Biochemist: The target is a DUF4160 domain-containing protein.

Target sequence: MPEICLFYGIRITMYYDDHNPPHFHATYAGFEAEVDILNVRVIKGFLPKRQLKLVLAWAEIHKDELMQNWELAKDHKPLMRINPLV

Starting minibinder: MEEREEVAEEFEELLRDFGIKEAKRQLSIKDLSMFLFLLVFKDSDPEDIEEYREEIKEKAEKLLNKYDKERYSPEFSRRVRERIEAVLEALQ

Predicted starting complex, target first:
Amino acid sequence: MPEICLFYGIRITMYYDDHNPPHFHATYAGFEAEVDILNVRVIKGFLPKRQLKLVLAWAEIHKDELMQNWELAKDHKPLMRINPLV
Amino acid sequence: MEEREEVAEEFEELLRDFGIKEAKRQLSIKDLSMFLFLLVFKDSDPEDIEEYREEIKEKAEKLLNKYDKERYSPEFSRRVRERIEAVLEALQ
């Protein structure tokens, strides 16, 4: 499962050829959440409140890049790293 | 009610109050990233702020130094400055 970003101890990953809706995974300190890219909302799992807000802020900024990676992942192409929340 | 639904609702209100669509039009991606980071800490507990104190301070100072009222709408500039100042006050 490729890592596409890391910031503030939060790891962002995306599975190849996964089911809709377009989503990514965020992990922090053993917690994991799946986040809907288009709606910028958690669809499964849990992150502590602060880390979740950081992830949602990041996803809002990079929504287009996340969708691009989703399309690459559907075709099993290499994913691009995305800039961290600075 | 689940905690994730509460957090999502809080964040959506924060973005709405801030005016995320205008922010995306007016700020560079780098400045937007710094500003949204600061918005995450709005109304945070002191323990959370202390963990990120240096990062919050650095970003707030960078944004305040870069803002020129003539480059952005007066209303947007005021909202951004108010949010930055509120975060800096919480550091005290």
């Amino acid at each position: 499962m490729p890592e596409i970003c890391l910031f503030y101890g939060i790891r962002i990953t995306m599975y190849y050829d996964d089911h809709n809706p377009p989503h990514f995974h965020a992990t922090y300190a053993g917690f994991e959440a799946e986040v809907d890219i288009l709606n910028v909302r958690v669809i499964k799992g849990f992150l502590p409140k602060r880390q979740l807000k950081l992830v949602l802020a990041w996803a809002e900024i990079h929504k287009d890049e996340l969708m691009q990676n989703w399309e690459l992942a559907k075709d099993h192409k290499p994913l691009m790293r995305i800039n961290p929340l600075v | 009610m689940e905690e994730r639904e509460e957090v999502a609702e809080e964040f959506e209100e924060l973005l709405r109050d801030f005016g995320i669509k205008e922010a995306k039009r007016q700020l560079s991606i780098k400045d937007l990233s710094m500003f949204l980071f600061l918005l995450v800490f709005k109304d945070s507990d002191p323990e959370d702020i202390e963990e990120y104190r240096e990062e919050i301070k650095e970003k707030a100072e960078k944004l305040l130094n870069k803002y020129d009222k003539e480059r952005y709408s007066p209303e947007f500039s005021r909202r951004v400055r108010e949010r930055i100042e509120a975060v800096l006050e919480a550091l005290q």

Structural biologist: Every structure and binding outcome here is a computed prediction, not a measurement.

Biochemist: What do the binder substitutions F11->L and K24->F do in the first round?

Structural biologist: Predicted affinity falls sharply, so the starting design remains the reference, our best so far. F11, in helix 1, rests against target K53, L56 and A57, while K24, in helix 2, forms a salt bridge with target E60 and a hydrogen bond to its backbone. Leucine offers less surface and phenylalanine cannot make those polar bonds. Either could matter, but the variant has no reliable pose to inspect.

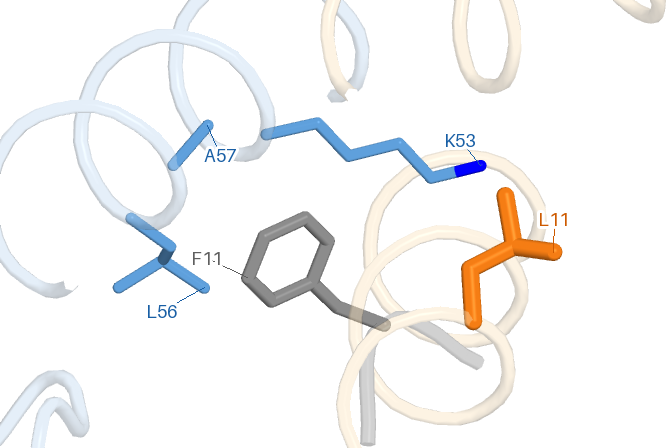
F11->L is overlaid on the earlier pose near target K53, L56 and A57, with the old side chain gray, the new one orange and target residues blue. The close-ups each come from a single predicted structure, whose polar contacts are dashed; some don't hold up in repeat predictions, and the text doesn't count them.

Biochemist: What about E12->D, in helix 1?

Structural biologist: Predicted affinity is essentially unchanged, and the reference stays. E12 only grazes target R41, whereas the shorter aspartate forms a salt bridge with it. That pairing may gain little over the interactions both charges would otherwise make with water.

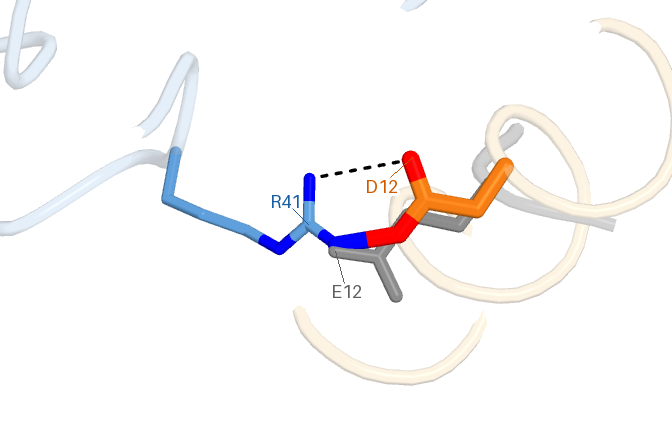
E12->D is shown beside target R41.

Biochemist: How does E10->V fare in the same helix?

Structural biologist: It is predicted to bind worse and is dropped. E10 forms salt bridges with target K49 and K53, which valine cannot do. The variant's placement is uncertain, but leaving those lysines without their acidic partner is a plausible cost.

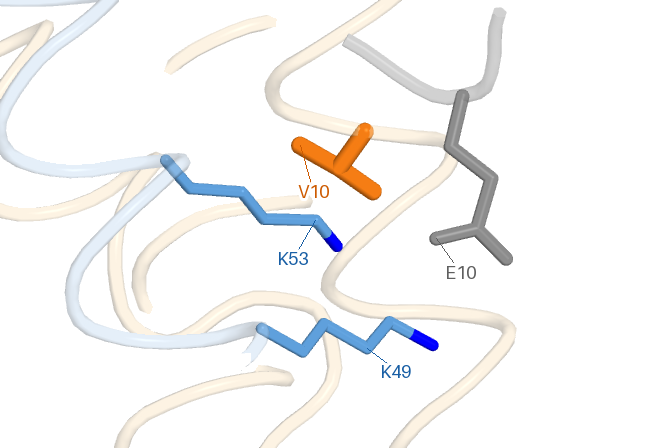
E10->V is overlaid on the earlier pose beside target K49 and K53.

Biochemist: And E12->H together with K30->R?

Structural biologist: Predicted affinity rises, making this the reference. Where E12 merely brushes target R41, H12 lies against target V40 and hydrogen-bonds to the backbone of target N39 and V40. In helix 3, position 30 has only marginal contact with target V86 as either lysine or arginine. Histidine's fit against the backbone seems the likelier explanation, though neither substitution is tested alone.

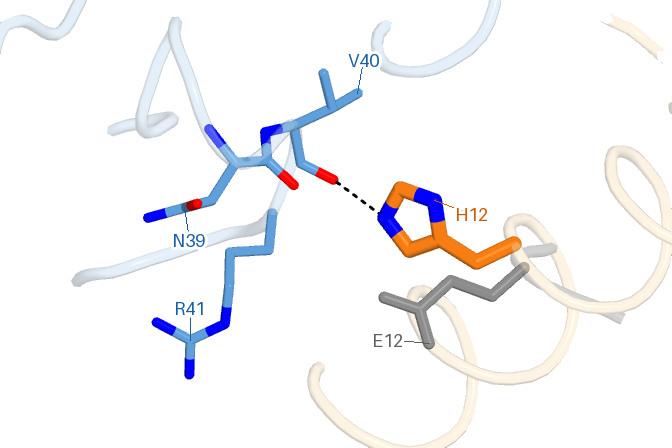
E12->H is shown with target N39, V40 and R41.

Biochemist: What happens with F11->I and L15->M, both in helix 1?

Structural biologist: The pair ranks about level with the reference and is not kept. Position 11 shifts from target L56 and A57 to K53 and L56, while M15 keeps leucine's contact with target E60 and adds A57. Elsewhere, gains include a salt bridge from binder E5 to target R41, but binder K24 loses its bridge to target E60. These changes may roughly cancel.

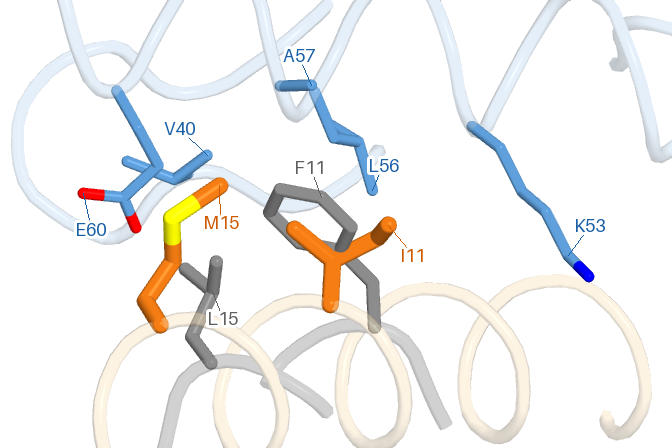
F11->I and L15->M appear with target V40, K53, L56, A57 and E60.

Biochemist: How does the round with I29->E and S44->A turn out?

Structural biologist: It is predicted to strengthen binding, and both are carried forward. I29, in helix 3, hardly reaches target I61, but E29 lies against target H62 and hydrogen-bonds to target N83. In a binder loop, A44 gives up serine's hydrogen bond to target R50. The new contacts may outweigh both that loss and E29's closeness to the like-charged target E65.

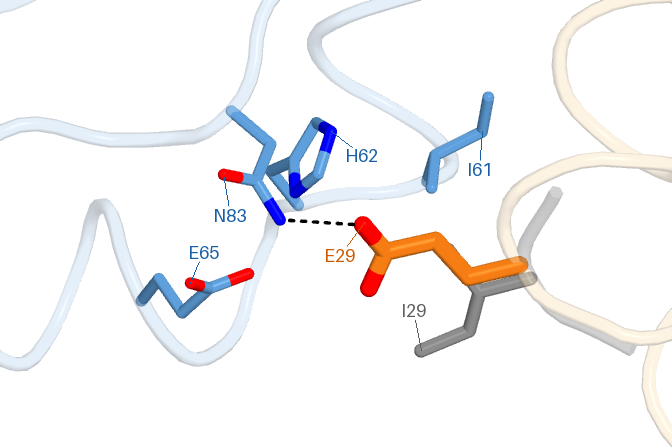
I29->E is shown among target I61, H62, E65 and N83.

Biochemist: What comes of S33->F with D48->M?

Structural biologist: The design ranks far worse, so neither stays. S33, in helix 3, hydrogen-bonds to the backbone of target V86, and D48, in helix 4, forms a salt bridge with target R50. The new side chains can reproduce neither interaction, and phenylalanine needs much more room. Those are possible causes only, since the variant cannot be placed with confidence.

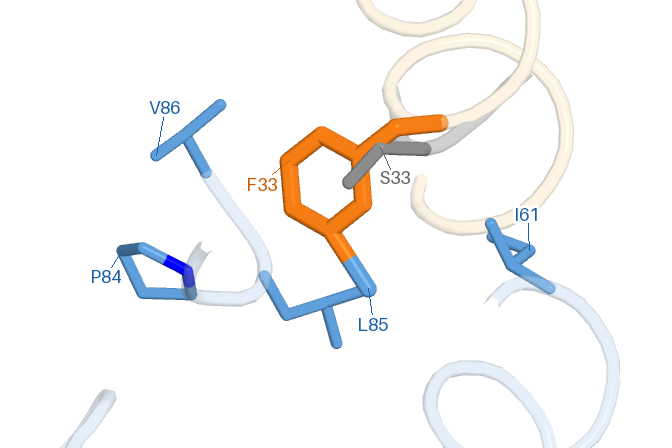
S33->F is shown with target I61, P84, L85 and V86.

Biochemist: And F37->M combined with K59->Y?

Structural biologist: Predicted affinity is much lower, and the reference holds. F37, in helix 3, nestles against target Y8 and L54. K59, in helix 4, hydrogen-bonds to target Y8 and the backbone of target V86. No dependable pose emerges, but replacing a flat ring with a flexible chain, and a lysine with a bulky ring, could disrupt this shared patch.

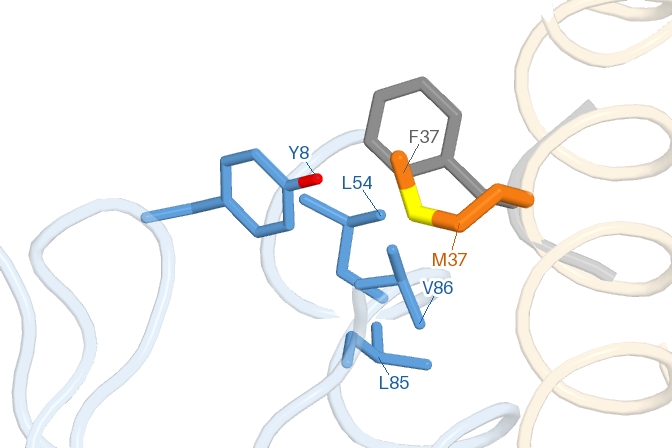
F37->M appears with target Y8, L54, L85 and V86.

Biochemist: What about two tryptophans, M34->W and A44->W?

Structural biologist: They are predicted to weaken binding greatly and are discarded. W34, in helix 3, makes fuller contact with target V86 than methionine does, while W44 finds no lasting partner where alanine skims target R50. Target Y8 gains a hydrogen bond from binder E55 and loses one from binder K59. These modest changes do not explain so large a drop.

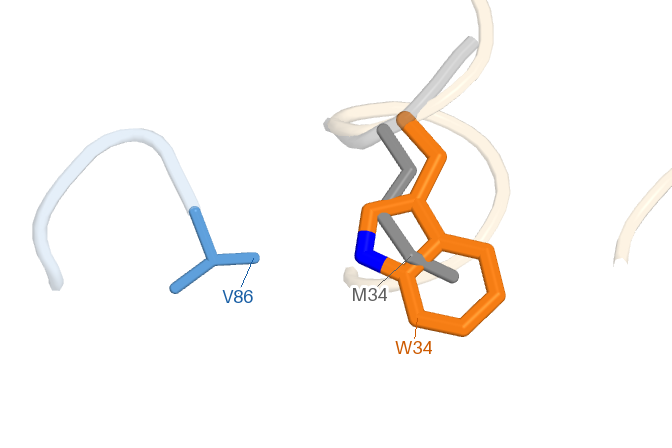
M34->W is shown beside target V86.

Biochemist: How do F37->I and E55->K compare with the reference?

Structural biologist: They rank far worse and are left behind. I37 still meets target Y8, but trades target L54 for L85 and V86. In helix 4, K55 loses glutamate's contact with target Y8, and binder K59 loses its hydrogen bond there too. Both rounds replacing F37 fare badly, suggesting that its ring suits this hydrophobic patch, although each includes a second substitution.

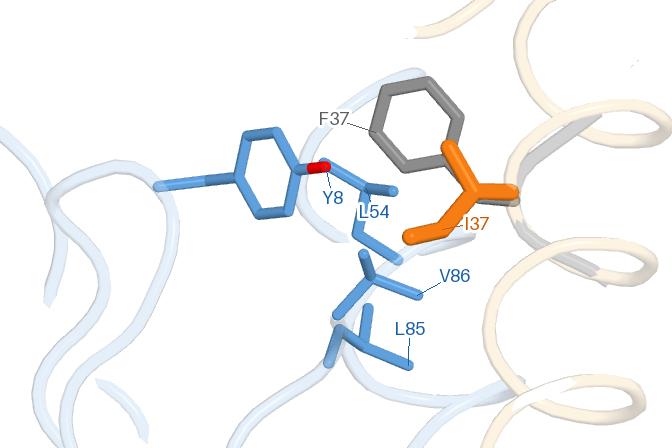
F37->I is shown with target Y8, L54, L85 and V86.

Biochemist: What is the result for F11->M and S33->Q?

Structural biologist: Predicted affinity falls steeply, leaving the reference in place. M11 retains the contacts with target L56 and A57 and adds K53. Q33 exchanges serine's bond to the target V86 backbone for hydrogen bonds to target H62 and the P84 backbone, and touches target I61 and L85. Binder H12 no longer rests against target V40. The contacts give no clear explanation, and they show that a busier interface need not rank better.

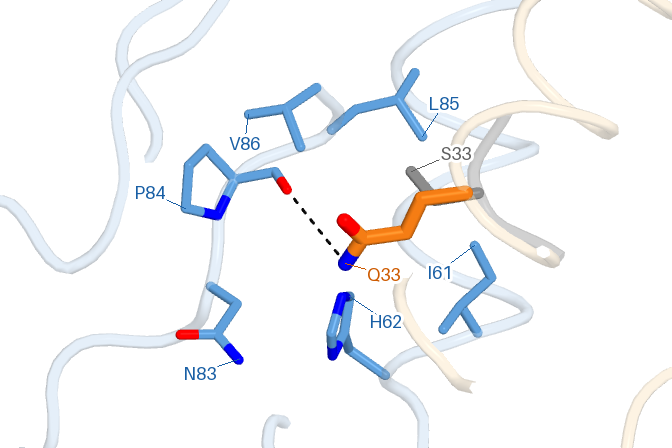
S33->Q appears among target I61, H62, N83, P84, L85 and V86.

Biochemist: And the round with E29->M and Y52->F?

Structural biologist: That variant is predicted to bind worse and is set aside. M29 touches target I61 and removes the possible repulsion from target E65, but loses the contact with target H62 and the hydrogen bond to target N83. In helix 4, F52 stays against target Y8 but lacks the hydroxyl that bonds to target Q51. Polar groups seem useful at one or both positions.

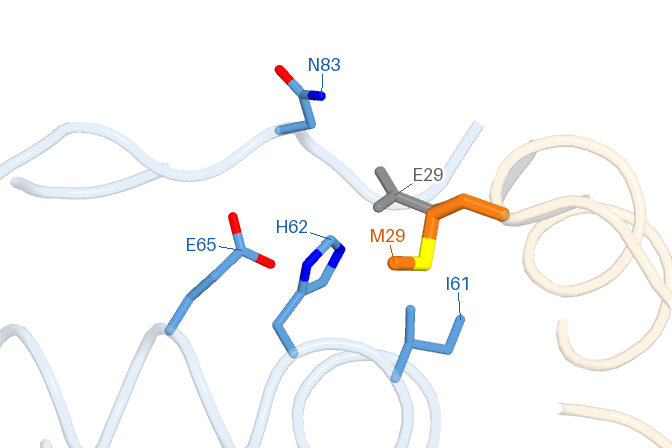
E29->M is shown with target I61, H62, E65 and N83.

Biochemist: What do L32->P and F41->P do in helix 3?

Structural biologist: Predicted affinity is far lower, and neither is kept. In the reference, L32 covers target I61 and F41 lies along target R50. Proline lacks the backbone hydrogen that helical bonding requires, so the pair may distort the helix as well as remove those contacts. There is no trustworthy pose to confirm this.

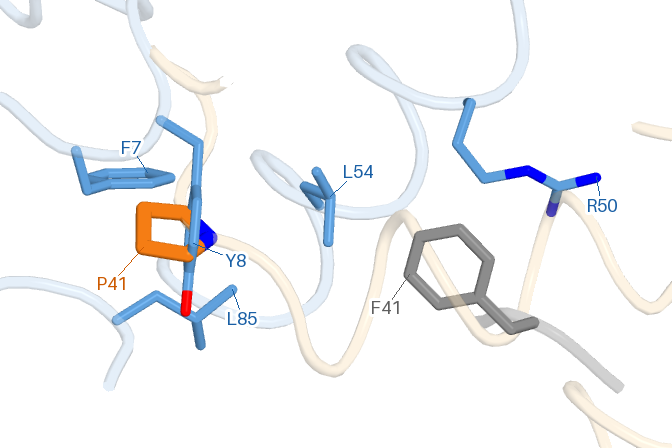
F41->P is overlaid on the earlier pose near target F7, Y8, R50, L54 and L85.

Biochemist: How about V40->A with Y67->F?

Structural biologist: This ranks better and becomes the reference. Binder V40, in helix 3, touches target K53 and L54 and bonds through its backbone to target R50. In this model A40 keeps only the K53 contact. Binder F37 gains target L85, while binder E10 loses its salt bridge to target K53. A smaller residue may let the helix settle differently, but position 67 in helix 4 could contribute indirectly, although neither residue there holds on to the target.

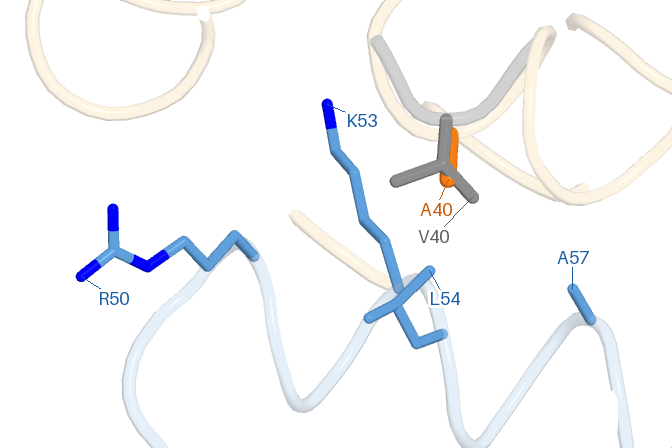
V40->A is shown with target R50, K53, L54 and A57.

Biochemist: What does E55->A do alone?

Structural biologist: Predicted affinity hardly moves, so the reference keeps E55. Alanine loses the contact with target Y8, and binder Y52 loses one with target R50. The glutamate appears dispensable, so its removal alone probably does not explain the earlier result for F37->I with E55->K.

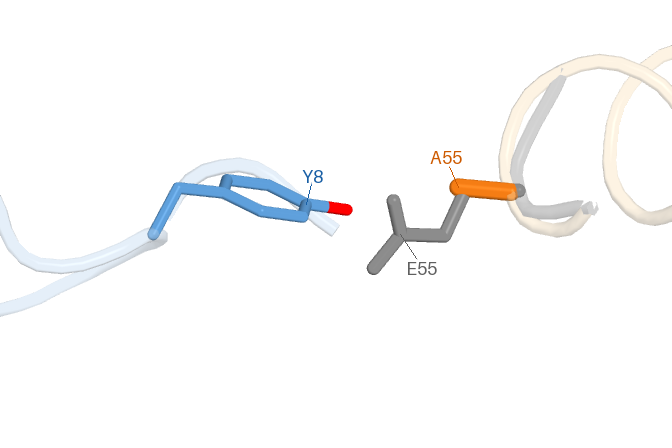
E55->A is shown beside target Y8.

Biochemist: And R4->I paired with K24->M?

Structural biologist: The pair is predicted to weaken binding and is not adopted. R4, in helix 1, lies against target V42 and K44 and hydrogen-bonds to the target G45 backbone. I4 contacts target V42, F46 and L52 without that bond. M24 loses lysine's salt bridge and hydrogen bond to target E60, and binder H12 loses its bond to target N39. The new hydrophobic contacts apparently fail to repay the polar losses.

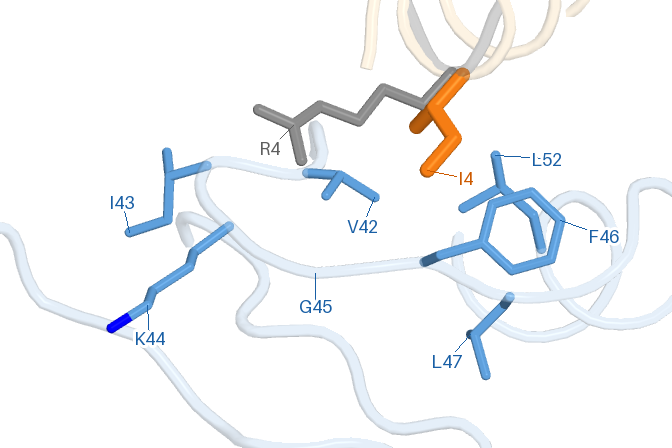
R4->I appears with target V42, K44, G45, F46 and L52.

Biochemist: What happens with V7->T, in helix 1?

Structural biologist: Predicted affinity is higher, and T7 joins the reference. Threonine resembles valine in shape and meets the same target residues, K49, L52 and K53. Binder E10 regains its salt bridge to target K53, which binder F11 now also touches. Binder Y52 shifts from target R50 to Y8, and binder H12 loses its bond to target N39. A hydroxyl may suit these lysine-rich surroundings, though no new hydrogen bond from T7 appears.

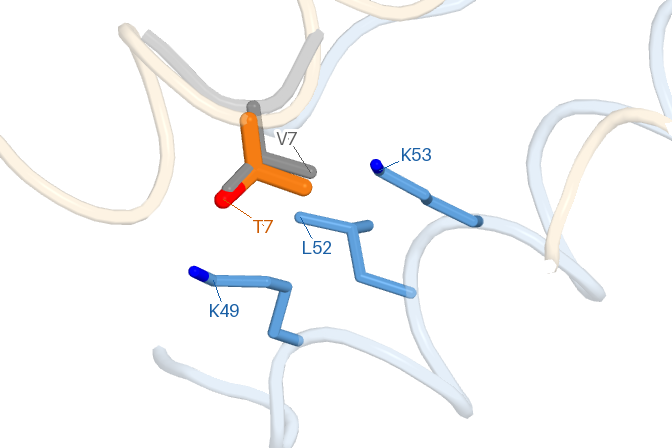
V7->T is shown with target K49, L52 and K53.

Biochemist: How do L36->F and D48->E fare?

Structural biologist: They are predicted to bind much worse, so the reference stands. F36, in helix 3, meets target A57 and I61 just as leucine does, and E48 preserves the salt bridge to target R50. However, binder R4 loses its hold on target K44 and G45, and binder S33 no longer rests against target V86. One or both larger side chains may nudge the binder out of position.

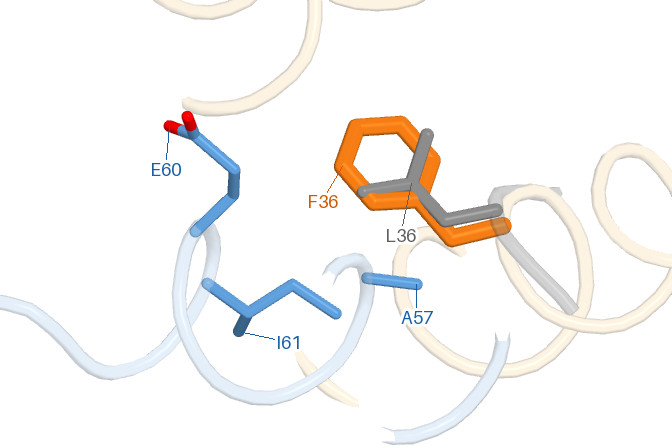
L36->F is shown with target A57, E60 and I61.

Biochemist: What about K42->I and K59->H?

Structural biologist: Predicted affinity rises, and both enter the reference. Loop position 42 only skims target R50 and K53 before and after, although removing a positive charge near them may help. H59 loses lysine's hydrogen bond to target Y8 but keeps its contact with target V86 and the bond to that backbone. Binder R30 and M34 now also settle against V86. A closer fit there is plausible, but the substitutions' effects cannot be separated.

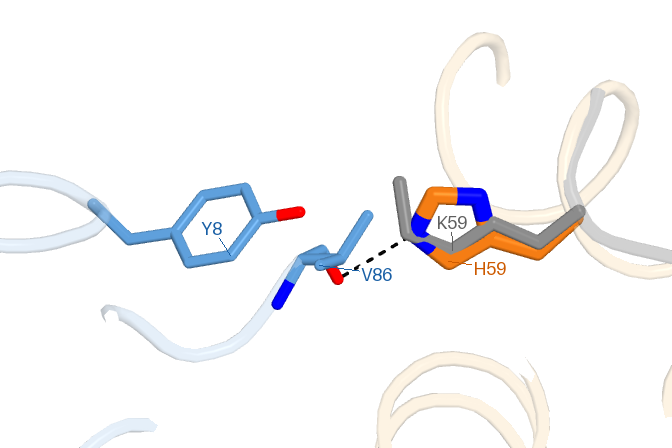
K59->H is shown with target Y8 and V86.

Biochemist: Which design is best overall?

Structural biologist: That latest reference, which has a confidently modelled interface and ranks far better than the start. It carries V7->T, E12->H, I29->E, K30->R, V40->A, K42->I, S44->A, K59->H and Y67->F.

Final sequence: MEEREETAEEFHELLRDFGIKEAKRQLSERDLSMFLFLLAFIDADPEDIEEYREEIKEHAEKLLNKFDKERYSPEFSRRVRERIEAVLEALQ

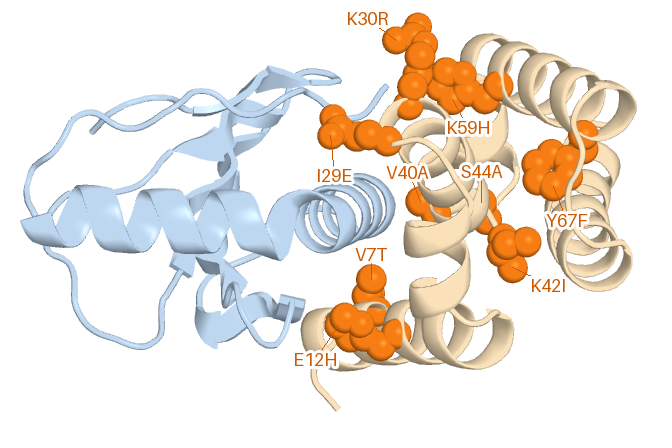
The whole final complex shows the target in pale blue and the binder in pale orange, with side chains that differ from the start as orange spheres.

Biochemist: So what does this target want from a binder?

Structural biologist: The predictions favor a closely fitted hydrophobic center. Binder F11, L32 and L36 cover the target's helical surface around L56, A57 and I61, while the aromatic F37 meets target Y8, L54 and L85. Around that center they favor complementary charges, with acidic binder E10 and D48 facing target K53 and R50, and basic binder K24 facing target E60.

They also favor side chains that hydrogen-bond to the target's backbone: binder R4 to G45, H12 to N39 and V40, and S33 and H59 to V86. Binder E29 and Y52 add polar bonds to target N83 and Q51. Threonine is preferred over valine at binder position 7, the only gain traced to a single substitution, and alanine is accommodated at 40, 44 and 55.

The predictions discourage hydrophobic replacements for the polar anchors, prolines in helix 3, loss of the rings at binder positions 11 and 37, and extra bulk at 33, 34, 36, 44 or 48. Most of these warnings come from paired substitutions, so individual blame is uncertain, and isoleucine at 11 is tolerated alongside M15. Overall, they favor preserving the fit and its polar anchors over simply adding contacts.